User: An isoleucine sits amid the site I am looking at, on a helix of a DUF7660 domain-containing protein from Paenibacillus mucilaginosus. The binder is a nanobody.

Target sequence: MNFPGNGQQVQSKEDFVRFLSELRINLSVHPAEWENRSLESYLEAMEAWLADSSADSSEPSWGTLAELLLAARIYE

Starting nanobody: EVQLVESGGGLVQAGGSLRLSCAASGFTLSTVDTYWYRQAPGKEREWVAAIDADGYTFYADSVKGRFTISRDNSKNTVYLQMNSLKPEDTAVYYCNVPRIDPGGELKNYWGQGTQVTVSS

Folding the sequences together gives this model.
Amino acid sequence: MNFPGNGQQVQSKEDFVRFLSELRINLSVHPAEWENRSLESYLEAMEAWLADSSADSSEPSWGTLAELLLAARIYE
Amino acid sequence: EVQLVESGGGLVQAGGSLRLSCAASGFTLSTVDTYWYRQAPGKEREWVAAIDADGYTFYADSVKGRFTISRDNSKNTVYLQMNSLKPEDTAVYYCNVPRIDPGGELKNYWGQGTQVTVSS
């Protein structure tokens, strides 16, 4: 299963809904590819990744939200 | 009582087609994600395709372009249309639904499987 783009192709609410569905399916099908499989570890990874990111933007977009969720699967 | 019943398996020549069905009772398939898995003798069970509650579909690379998953909500049934079948597709095919029961517990429901055999 390949994710459509690296989050940068997610430009609308409809794109993001499909992205979330794909993310849920990927966790169910390929859980070994996720470092952060508990809600607590996933949220912690989201916080850490965002805090460490130098690509700060004053306004989130659907694409930047998708990128955050993708990174949190594996960020430590 | 929650049940999943697969059907439509059989013997087919390479290049042929089959349509598998997964009929559900005790719950509504349009409210859950539904998966097809397969298992060949001596191999681990592998994911084939999925359809989510909203109708988005996803495929393993090995079947993309040949297999199509779909859902008929009026029959509470998910289908797997398998075209251009290869001997490598020979396996028992399983329907799977992970579902949060009314008590809040996540459970995995599996059918008994249906045999697909593709001869060369």
């Amino acid at each position: 299963m390949n994710f459509p783009g690296n989050g940068q192709q997610v430009q609308s609410k409809e794109d993001f809904v499909r992205f979330l569905s794909e993310l849920r399916i990927n966790l169910s099908v390929h859980p070994a590819e996720w470092e952060n499989r508990s809600l607590e570890s996933y949220l912690e990874a989201m916080e850490a990744w965002l805090a460490d990111s130098s690509a700060d933007s004053s306004e989130p977009s659907w694409g930047t939200l998708a990128e955050l969720l993708l990174a949190a699967r594996i960020y430590e | 009582e929650v049940q999943l019943v697969e059907s439509g398996g059989g013997l087919v020549q390479a290049g042929g087609s089959l349509r598998l069905s997964c009929a559900a009772s005790g719950f509504t398939l349009s409210t859950v994600d539904t998966y097809w898995y397969r298992q060949a003798p001596g191999k681990e069970r592998e994911w084939v395709a999925a359809i989510d509650a909203d109708g988005y579909t996803f495929y393993a690379d090995s079947v993309k372009g040949r297999f199509t998953i779909s859902r008929d909500n009026s029959k509470n049934t998910v289908y797997l249309q398998m075209n251009s079948l290869k001997p490598e597709d020979t396996a028992v095919y399983y329907c799977n639904v992970p579902r949060i029961d009314p008590g809040g517990e996540l459970k995995n429901y599996w059918g008994q499987g249906t045999q697909v055999t593709v001869s060369s």

How do they meet?

Reply: That isoleucine, target Ile25, lies against binder Asp33, Tyr35, Ala50 and Phe58, while framework Trp47 covers target Met1 and Val29. Numbering is sequential along each chain, not an antibody scheme; here, residues numbered above 30 are the binder's. Every structure and every verdict on binding comes from prediction, not measurement. Each round is compared with the incumbent, the best design so far.

User: In CDR2, Asp52 hydrogen-bonds to target Ser21, and Tyr56 rests on Val17 and Arg18. What do Asp52→Ala and Tyr56→Pro do?

Reply: Predicted affinity is lower, and no reliable binding geometry emerges. Proline removes a broad aromatic surface and constrains the backbone, either of which could hurt.

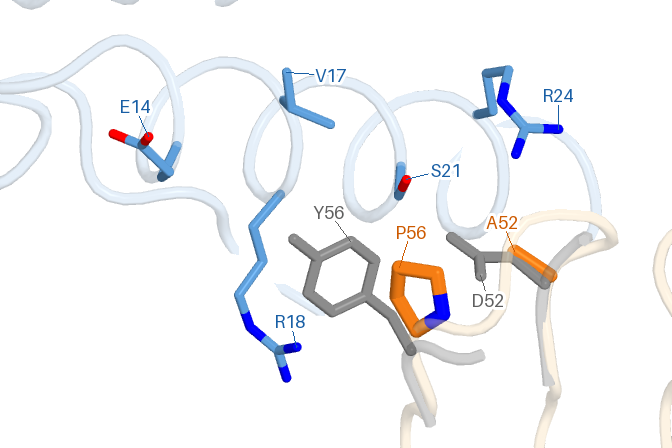
Tyr56→Pro and Asp52→Ala near target Val17, Arg18 and Ser21, with old side chains gray, new ones orange and target residues blue. Throughout, dashed lines are the polar contacts of just the one model drawn; the text goes by what most predictions agree on, which may be fewer bonds.

User: What about Thr31→Asp with Phe58→Tyr? Thr31, in CDR1, has no stable contact; Phe58, in CDR2, touches target Met1, Ser21, Glu22 and Ile25.

Reply: This is a poorer predicted binder. Its placement is uncertain, so contacts cannot explain why.

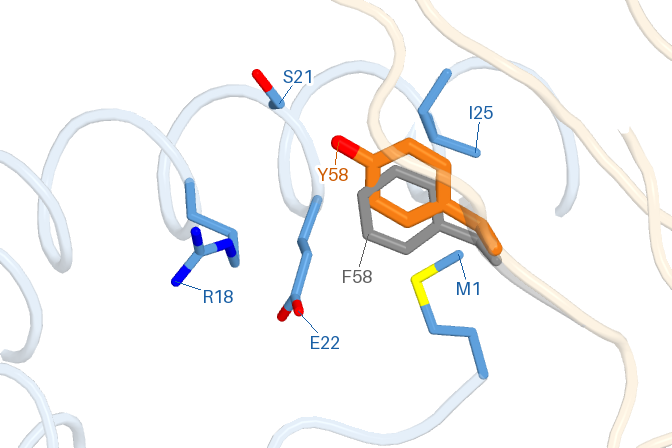
Phe58→Tyr beside target Met1, Ser21, Glu22 and Ile25.

User: And Asp52→Ala, removing the Ser21 bond, with Leu106→Arg at a CDR3 position lacking steady contact?

Reply: The pair gives a better predicted binder and becomes the incumbent. Ala52 grazes target Ser21 and Arg24, Arg106 grazes Ser28, and binder Asp54 takes over the hydrogen bond to Ser21. Either substitution could be responsible, but Ala52 is evidently tolerable, casting suspicion on proline in the first round.

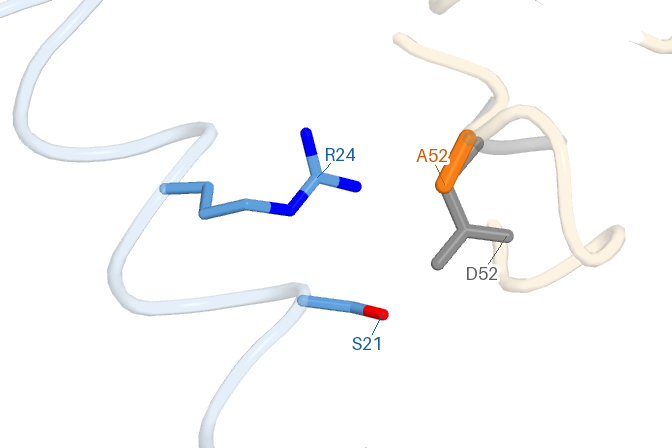
Asp52→Ala beside target Ser21 and Arg24.

User: Next come Ala52→Pro, at that light contact, and Phe58→His, at the ring touching Met1, Ser21, Glu22 and Ile25.

Reply: Predicted affinity falls. Pro52 makes only glancing contacts. His58 hydrogen-bonds to Ser21 but loses Met1, while Asp54 loses its bond and Asp33 leaves Ile25. A smaller, polar ring may cover this patch less well.

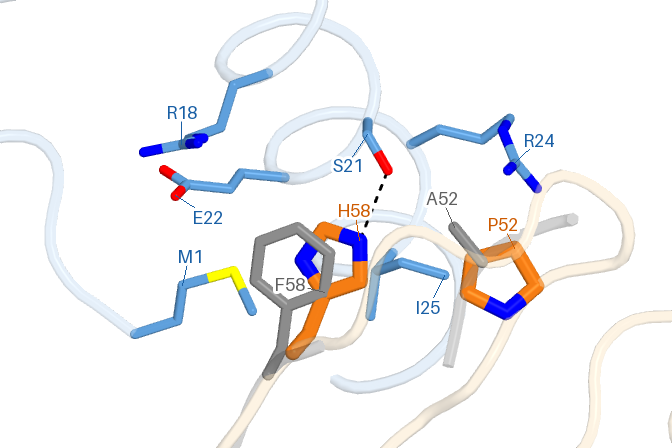
Phe58→His and Ala52→Pro near target Met1, Ser21, Arg24 and Ile25.

User: Asp54 in CDR2 bonds to Ser21, and Tyr56 covers Val17 and Arg18. How do Asp54→Thr and Tyr56→Thr fare?

Reply: They make a poorer predicted binder. Thr54 only brushes Ser21, and Thr56 only Arg18. Threonine is probably too short to replace the ring.

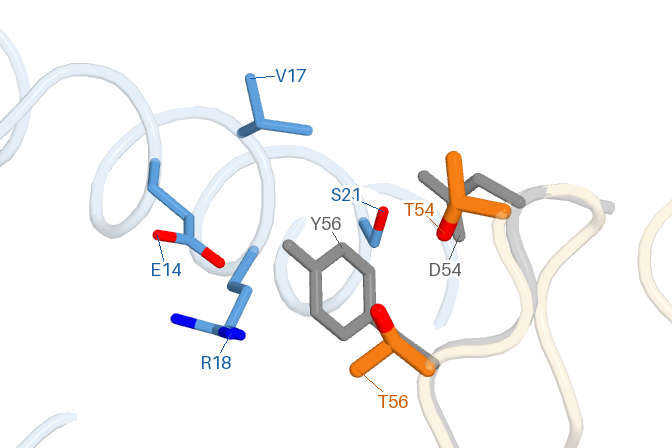
Tyr56→Thr and Asp54→Thr near target Val17, Arg18 and Ser21.

User: The backbone of Thr57, in CDR2, hydrogen-bonds to target Arg18. What if Thr57→Glu accompanies Phe58→Tyr on the Met1 and Ile25 patch?

Reply: Predicted affinity is lower. Tyr58 hydrogen-bonds to Ser21 and the Glu22 backbone, but Glu57 has no lasting contact. The Ala50–Ile25, Asp54–Ser21 and Tyr56–Val17 contacts also disappear, suggesting the new bonds come at the expense of the surrounding fit.

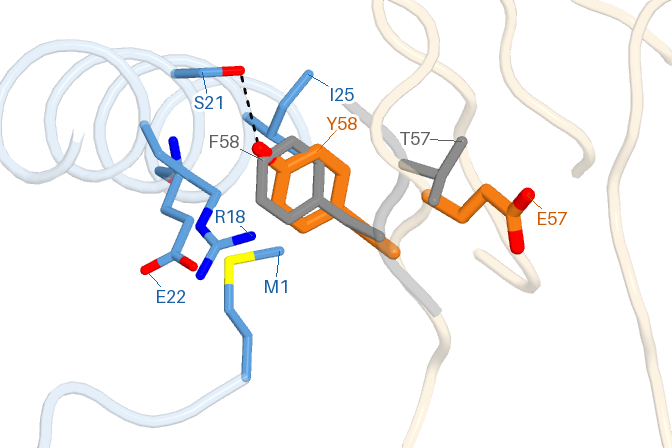
Phe58→Tyr and Thr57→Glu near target Arg18, Ser21 and Glu22.

User: Suppose the same Phe58→Tyr comes with Tyr56→Ser, replacing the ring on Val17 and Arg18.

Reply: That is a much poorer predicted binder, with no dependable orientation. Serine offers little packing surface, though Tyr58 may share the blame.

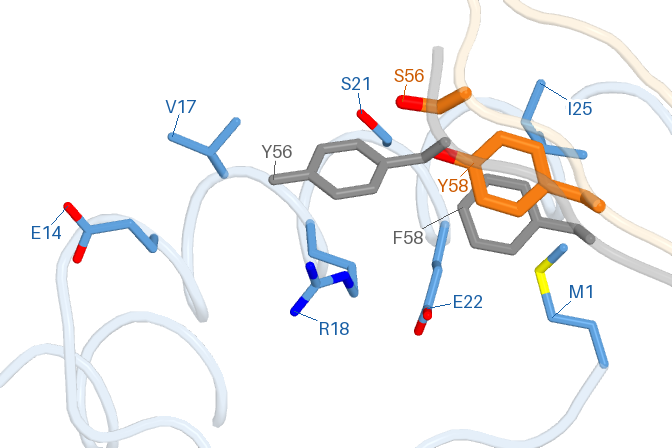
Phe58→Tyr and Tyr56→Ser near target Val17, Arg18 and Ile25.

User: Ala53 in CDR2 has no steady partner, and Pro98 in CDR3 skims target Ser28. What of Ala53→Leu and Pro98→Ile?

Reply: Predicted affinity is higher, making this the incumbent. Leu53 just reaches target Arg24, and Ile98 still skims Ser28. Extra nonpolar surface at the rim might help, but such faint contacts explain little.

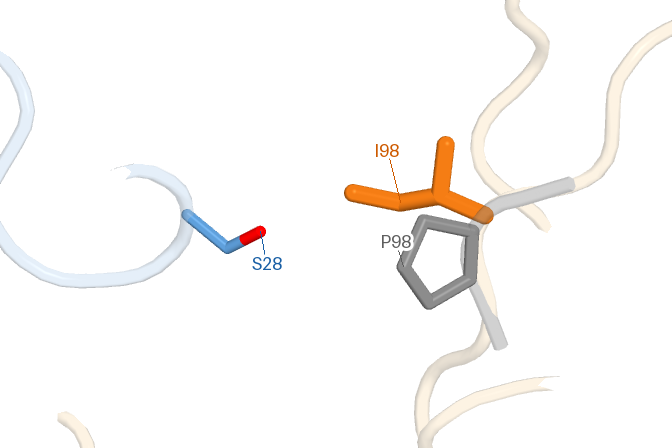
Pro98→Ile beside target Ser28.

User: Then Ile98→Leu at that Ser28 contact, with Phe58→Ser, removing the ring against Met1 and Ile25?

Reply: Predicted affinity drops sharply. Ser58 bonds to Glu22 and still touches Ile25, but loses Met1; Leu98 has no stable contact. Tyr56 trades Val17 for Glu22 and Ile25, perhaps filling the vacated space, and Asp33 leaves Ile25.

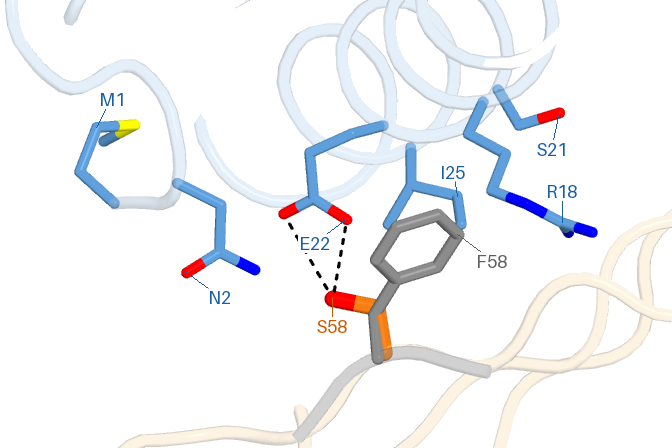
Phe58→Ser near target Met1, Glu22 and Ile25.

User: Asp33 in CDR1 forms a salt bridge with target Arg24 and touches Ile25; Thr57 now just brushes Arg18. What follows Asp33→Tyr and Thr57→Ile?

Reply: The result is a far poorer predicted binder that cannot be placed with confidence. Losing the charge opposite Arg24 is a plausible cause, though it is not isolated.

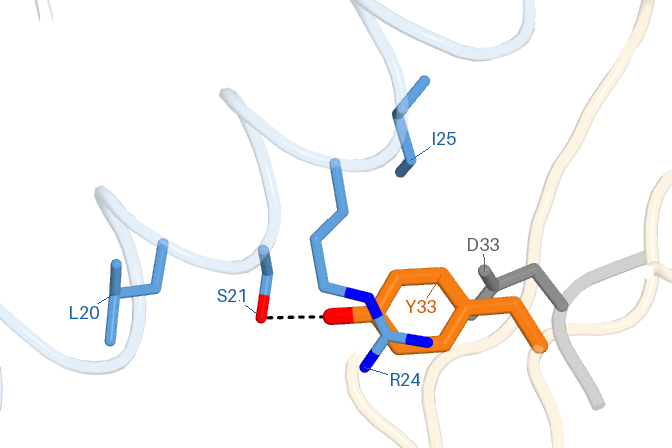
Asp33→Tyr beside target Arg24 and Ile25.

User: How about Asp54→Tyr and Tyr56→Arg? Asp54 bonds to Ser21, and Tyr56 lies across Val17, Arg18 and Ser21.

Reply: Predicted affinity is much lower, and the docking is unresolved. Arg56 would replace an aromatic face with a positive charge near target Arg18, which may be unfavorable.

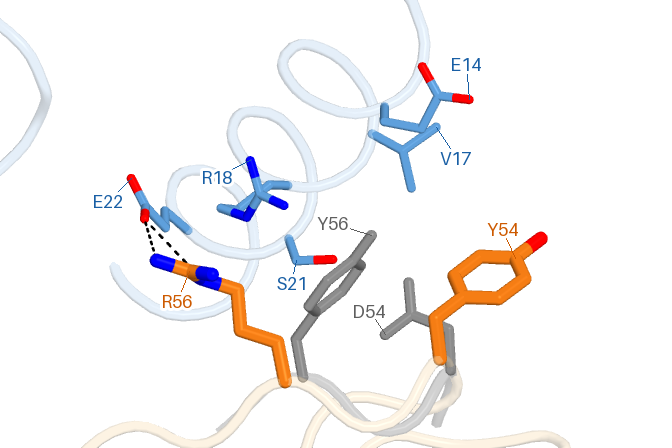
Tyr56→Arg and Asp54→Tyr near target Val17, Arg18 and Ser21.

User: Ala52 lightly meets Ser21 and Arg24, and Leu53 just reaches Arg24. What do Ala52→Met and Leu53→Ile give?

Reply: A much poorer predicted binder, without a trustworthy arrangement. Methionine may be too long for the space beside the helix, or isoleucine's branching may disturb the loop.

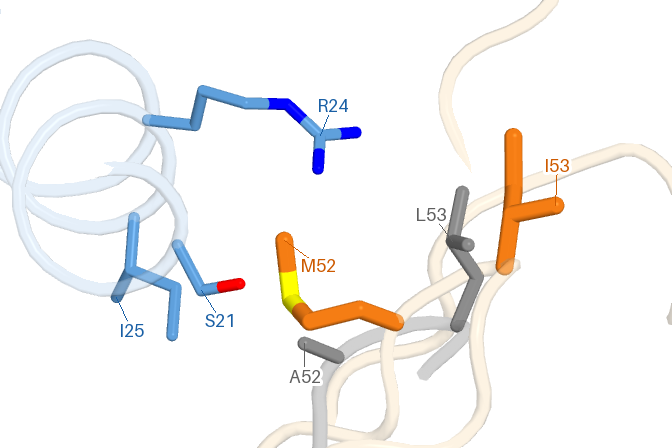
Ala52→Met and Leu53→Ile near target Ser21, Arg24 and Ile25.

User: Ala50 in CDR2 sits against Ile25, which Phe58 also touches, along with Met1, Ser21 and Glu22. What about Ala50→Phe with Phe58→Met?

Reply: Predicted affinity falls steeply, and the complex is poorly defined. A ring at 50 could crowd Ile25, while methionine lacks the flat face of Phe58.

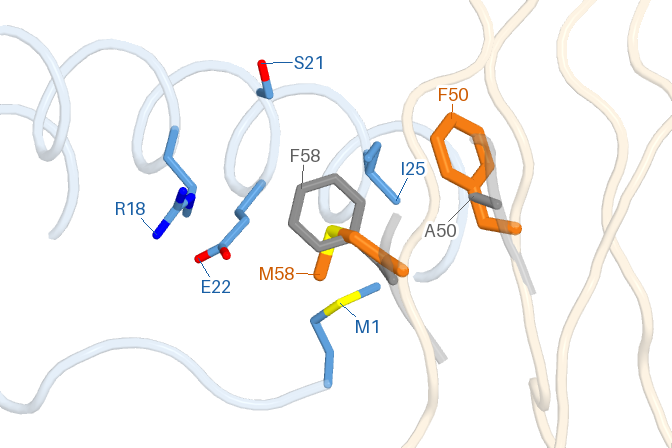
Phe58→Met and Ala50→Phe near target Met1 and Ile25.

User: Consider Asp54→Arg, giving up the Ser21 bond, and Ile100→Asp, at a CDR3 position without steady contact.

Reply: This is a better predicted binder, and both substitutions enter the incumbent. Arg54 grazes target Val17, and Asp100 stays unengaged. Phe58 gains contact with Arg18, while Asp33 loses Ile25. The contacts offer no clear explanation, but the Ser21 bond appears dispensable.

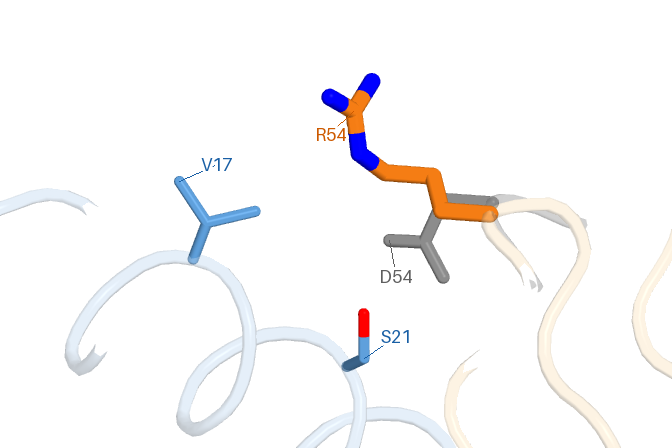
Asp54→Arg beside target Val17 and Ser21.

User: Ala52 now brushes Ser21, Arg24 and Ile25, and Arg54 grazes Val17. What happens with Ala52→Asp and Arg54→Gly?

Reply: Predicted affinity goes down. Asp52 restores a bond to Ser21 and Asp33 regains Ile25, but Gly54 makes no steady contact. Partly burying a charge, or loosening the loop with glycine, may outweigh those gains.

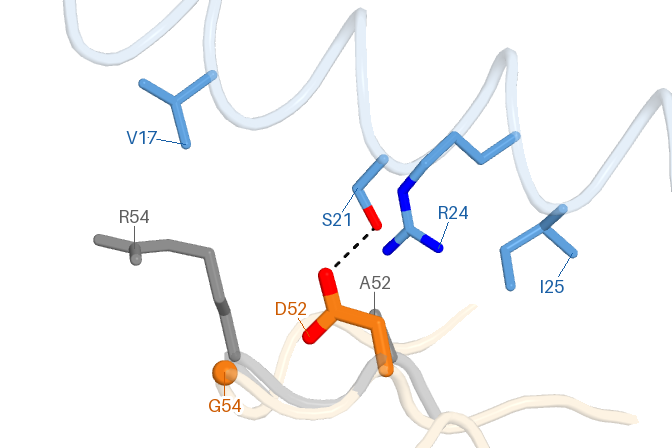
Ala52→Asp and Arg54→Gly near target Val17, Ser21 and Arg24.

User: Phe58 spans Met1, Arg18, Ser21, Glu22 and Ile25, and Ile98 skims Ser28. How do Phe58→Arg and Ile98→Tyr compare?

Reply: They yield a far poorer predicted binder. Arg58 keeps Met1 and forms a salt bridge with Glu22, yet loses Arg18, Ser21 and Ile25. Tyr98 finds no stable partner, and the Thr57 backbone bond to Arg18 goes. A charge pair seems a poor trade for broad packing.

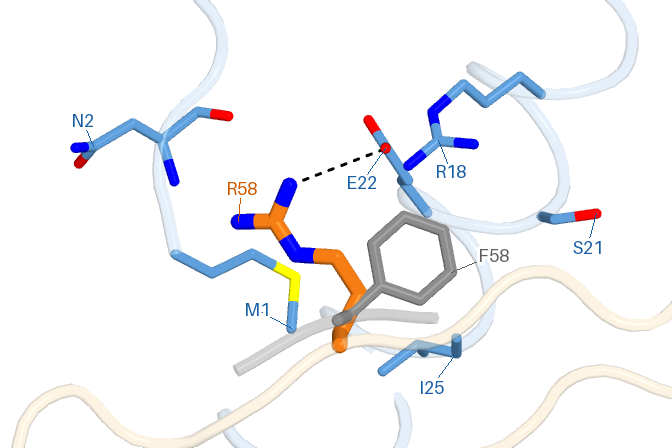
Phe58→Arg near target Met1, Glu22 and Ile25.

User: What of Ala50→Ser, against Ile25, with Ala52→Leu, where alanine brushes Ser21, Arg24 and Ile25?

Reply: Predicted affinity is far lower, and no convincing complex forms. Serine puts a hydroxyl against a nonpolar side chain, and leucine, like methionine earlier, may overfill position 52.

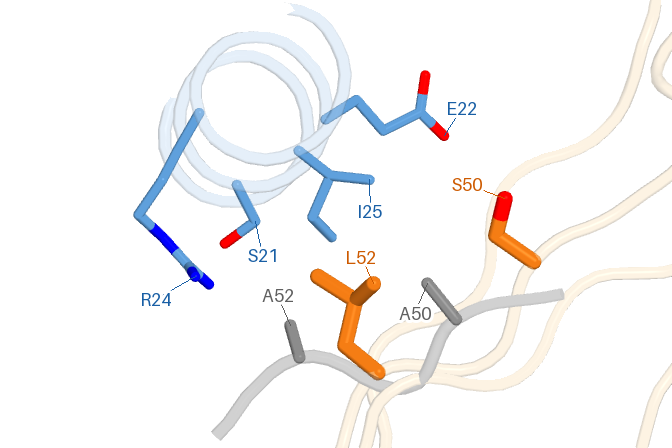
Ala52→Leu and Ala50→Ser near target Ser21, Arg24 and Ile25.

User: Tyr35 in CDR1 contacts Ile25, Ser28 and Val29 and hydrogen-bonds to Ser28. What if Tyr35→Leu joins Phe58→Gly, removing the ring spanning Met1, Arg18 and Ile25?

Reply: It is a much poorer predicted binder. Leu35 merely brushes Val29, and Gly58 only Met1. Asp33 regains Ile25, but Thr57 loses its Arg18 bond. Removing both rings probably strips away much of the interface's core.

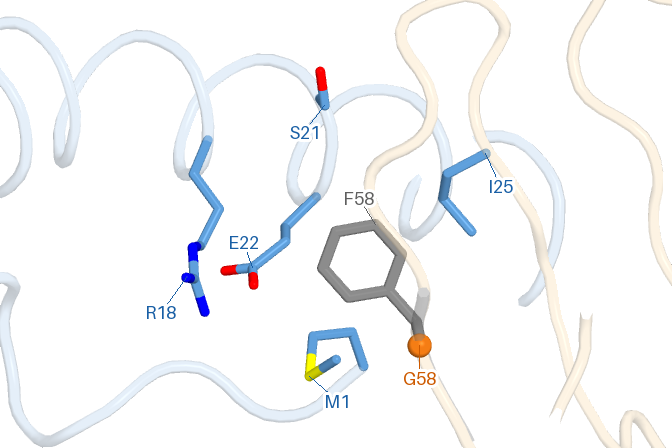
Phe58→Gly near target Met1, Arg18 and Ile25.

User: Which design is best overall?

Reply: The one carrying Asp52→Ala, Ala53→Leu, Asp54→Arg, Pro98→Ile, Ile100→Asp and Leu106→Arg. It is a far better predicted binder than the start, though its modelled interface is only moderately confident.

Final nanobody: EVQLVESGGGLVQAGGSLRLSCAASGFTLSTVDTYWYRQAPGKEREWVAAIALRGYTFYADSVKGRFTISRDNSKNTVYLQMNSLKPEDTAVYYCNVIRDDPGGERKNYWGQGTQVTVSS

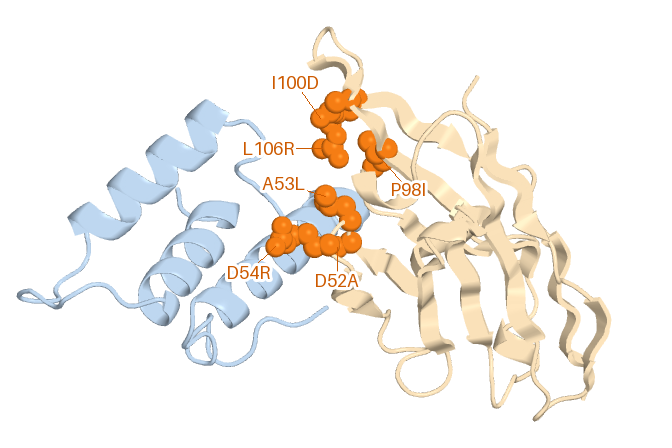
The final complex, with the target pale blue, the binder pale orange and side chains differing from the start as orange spheres.

User: So what does this target want from a binder?

Reply: The predictions favor aromatic cover along the helix: binder Phe58 over target Met1, Arg18, Ser21, Glu22 and Ile25; Tyr56 over Val17 and Arg18; and Tyr35 over Ile25 and Val29, bonding to Ser28. Trp47, never varied, covers Met1 and Val29. They also favor an acid at 33 facing Arg24, small nonpolar residues at 50 and 52, and keeping the Thr57 backbone bond to Arg18.

The predicted gains come from peripheral positions that touch the target lightly or not at all. Substitutions come in pairs, so individual credit remains uncertain. The pattern argues against bulk at 50 or 52, removing the acid at 33, and trading the aromatic rings for small, polar or charged side chains, even when these add a hydrogen bond or salt bridge.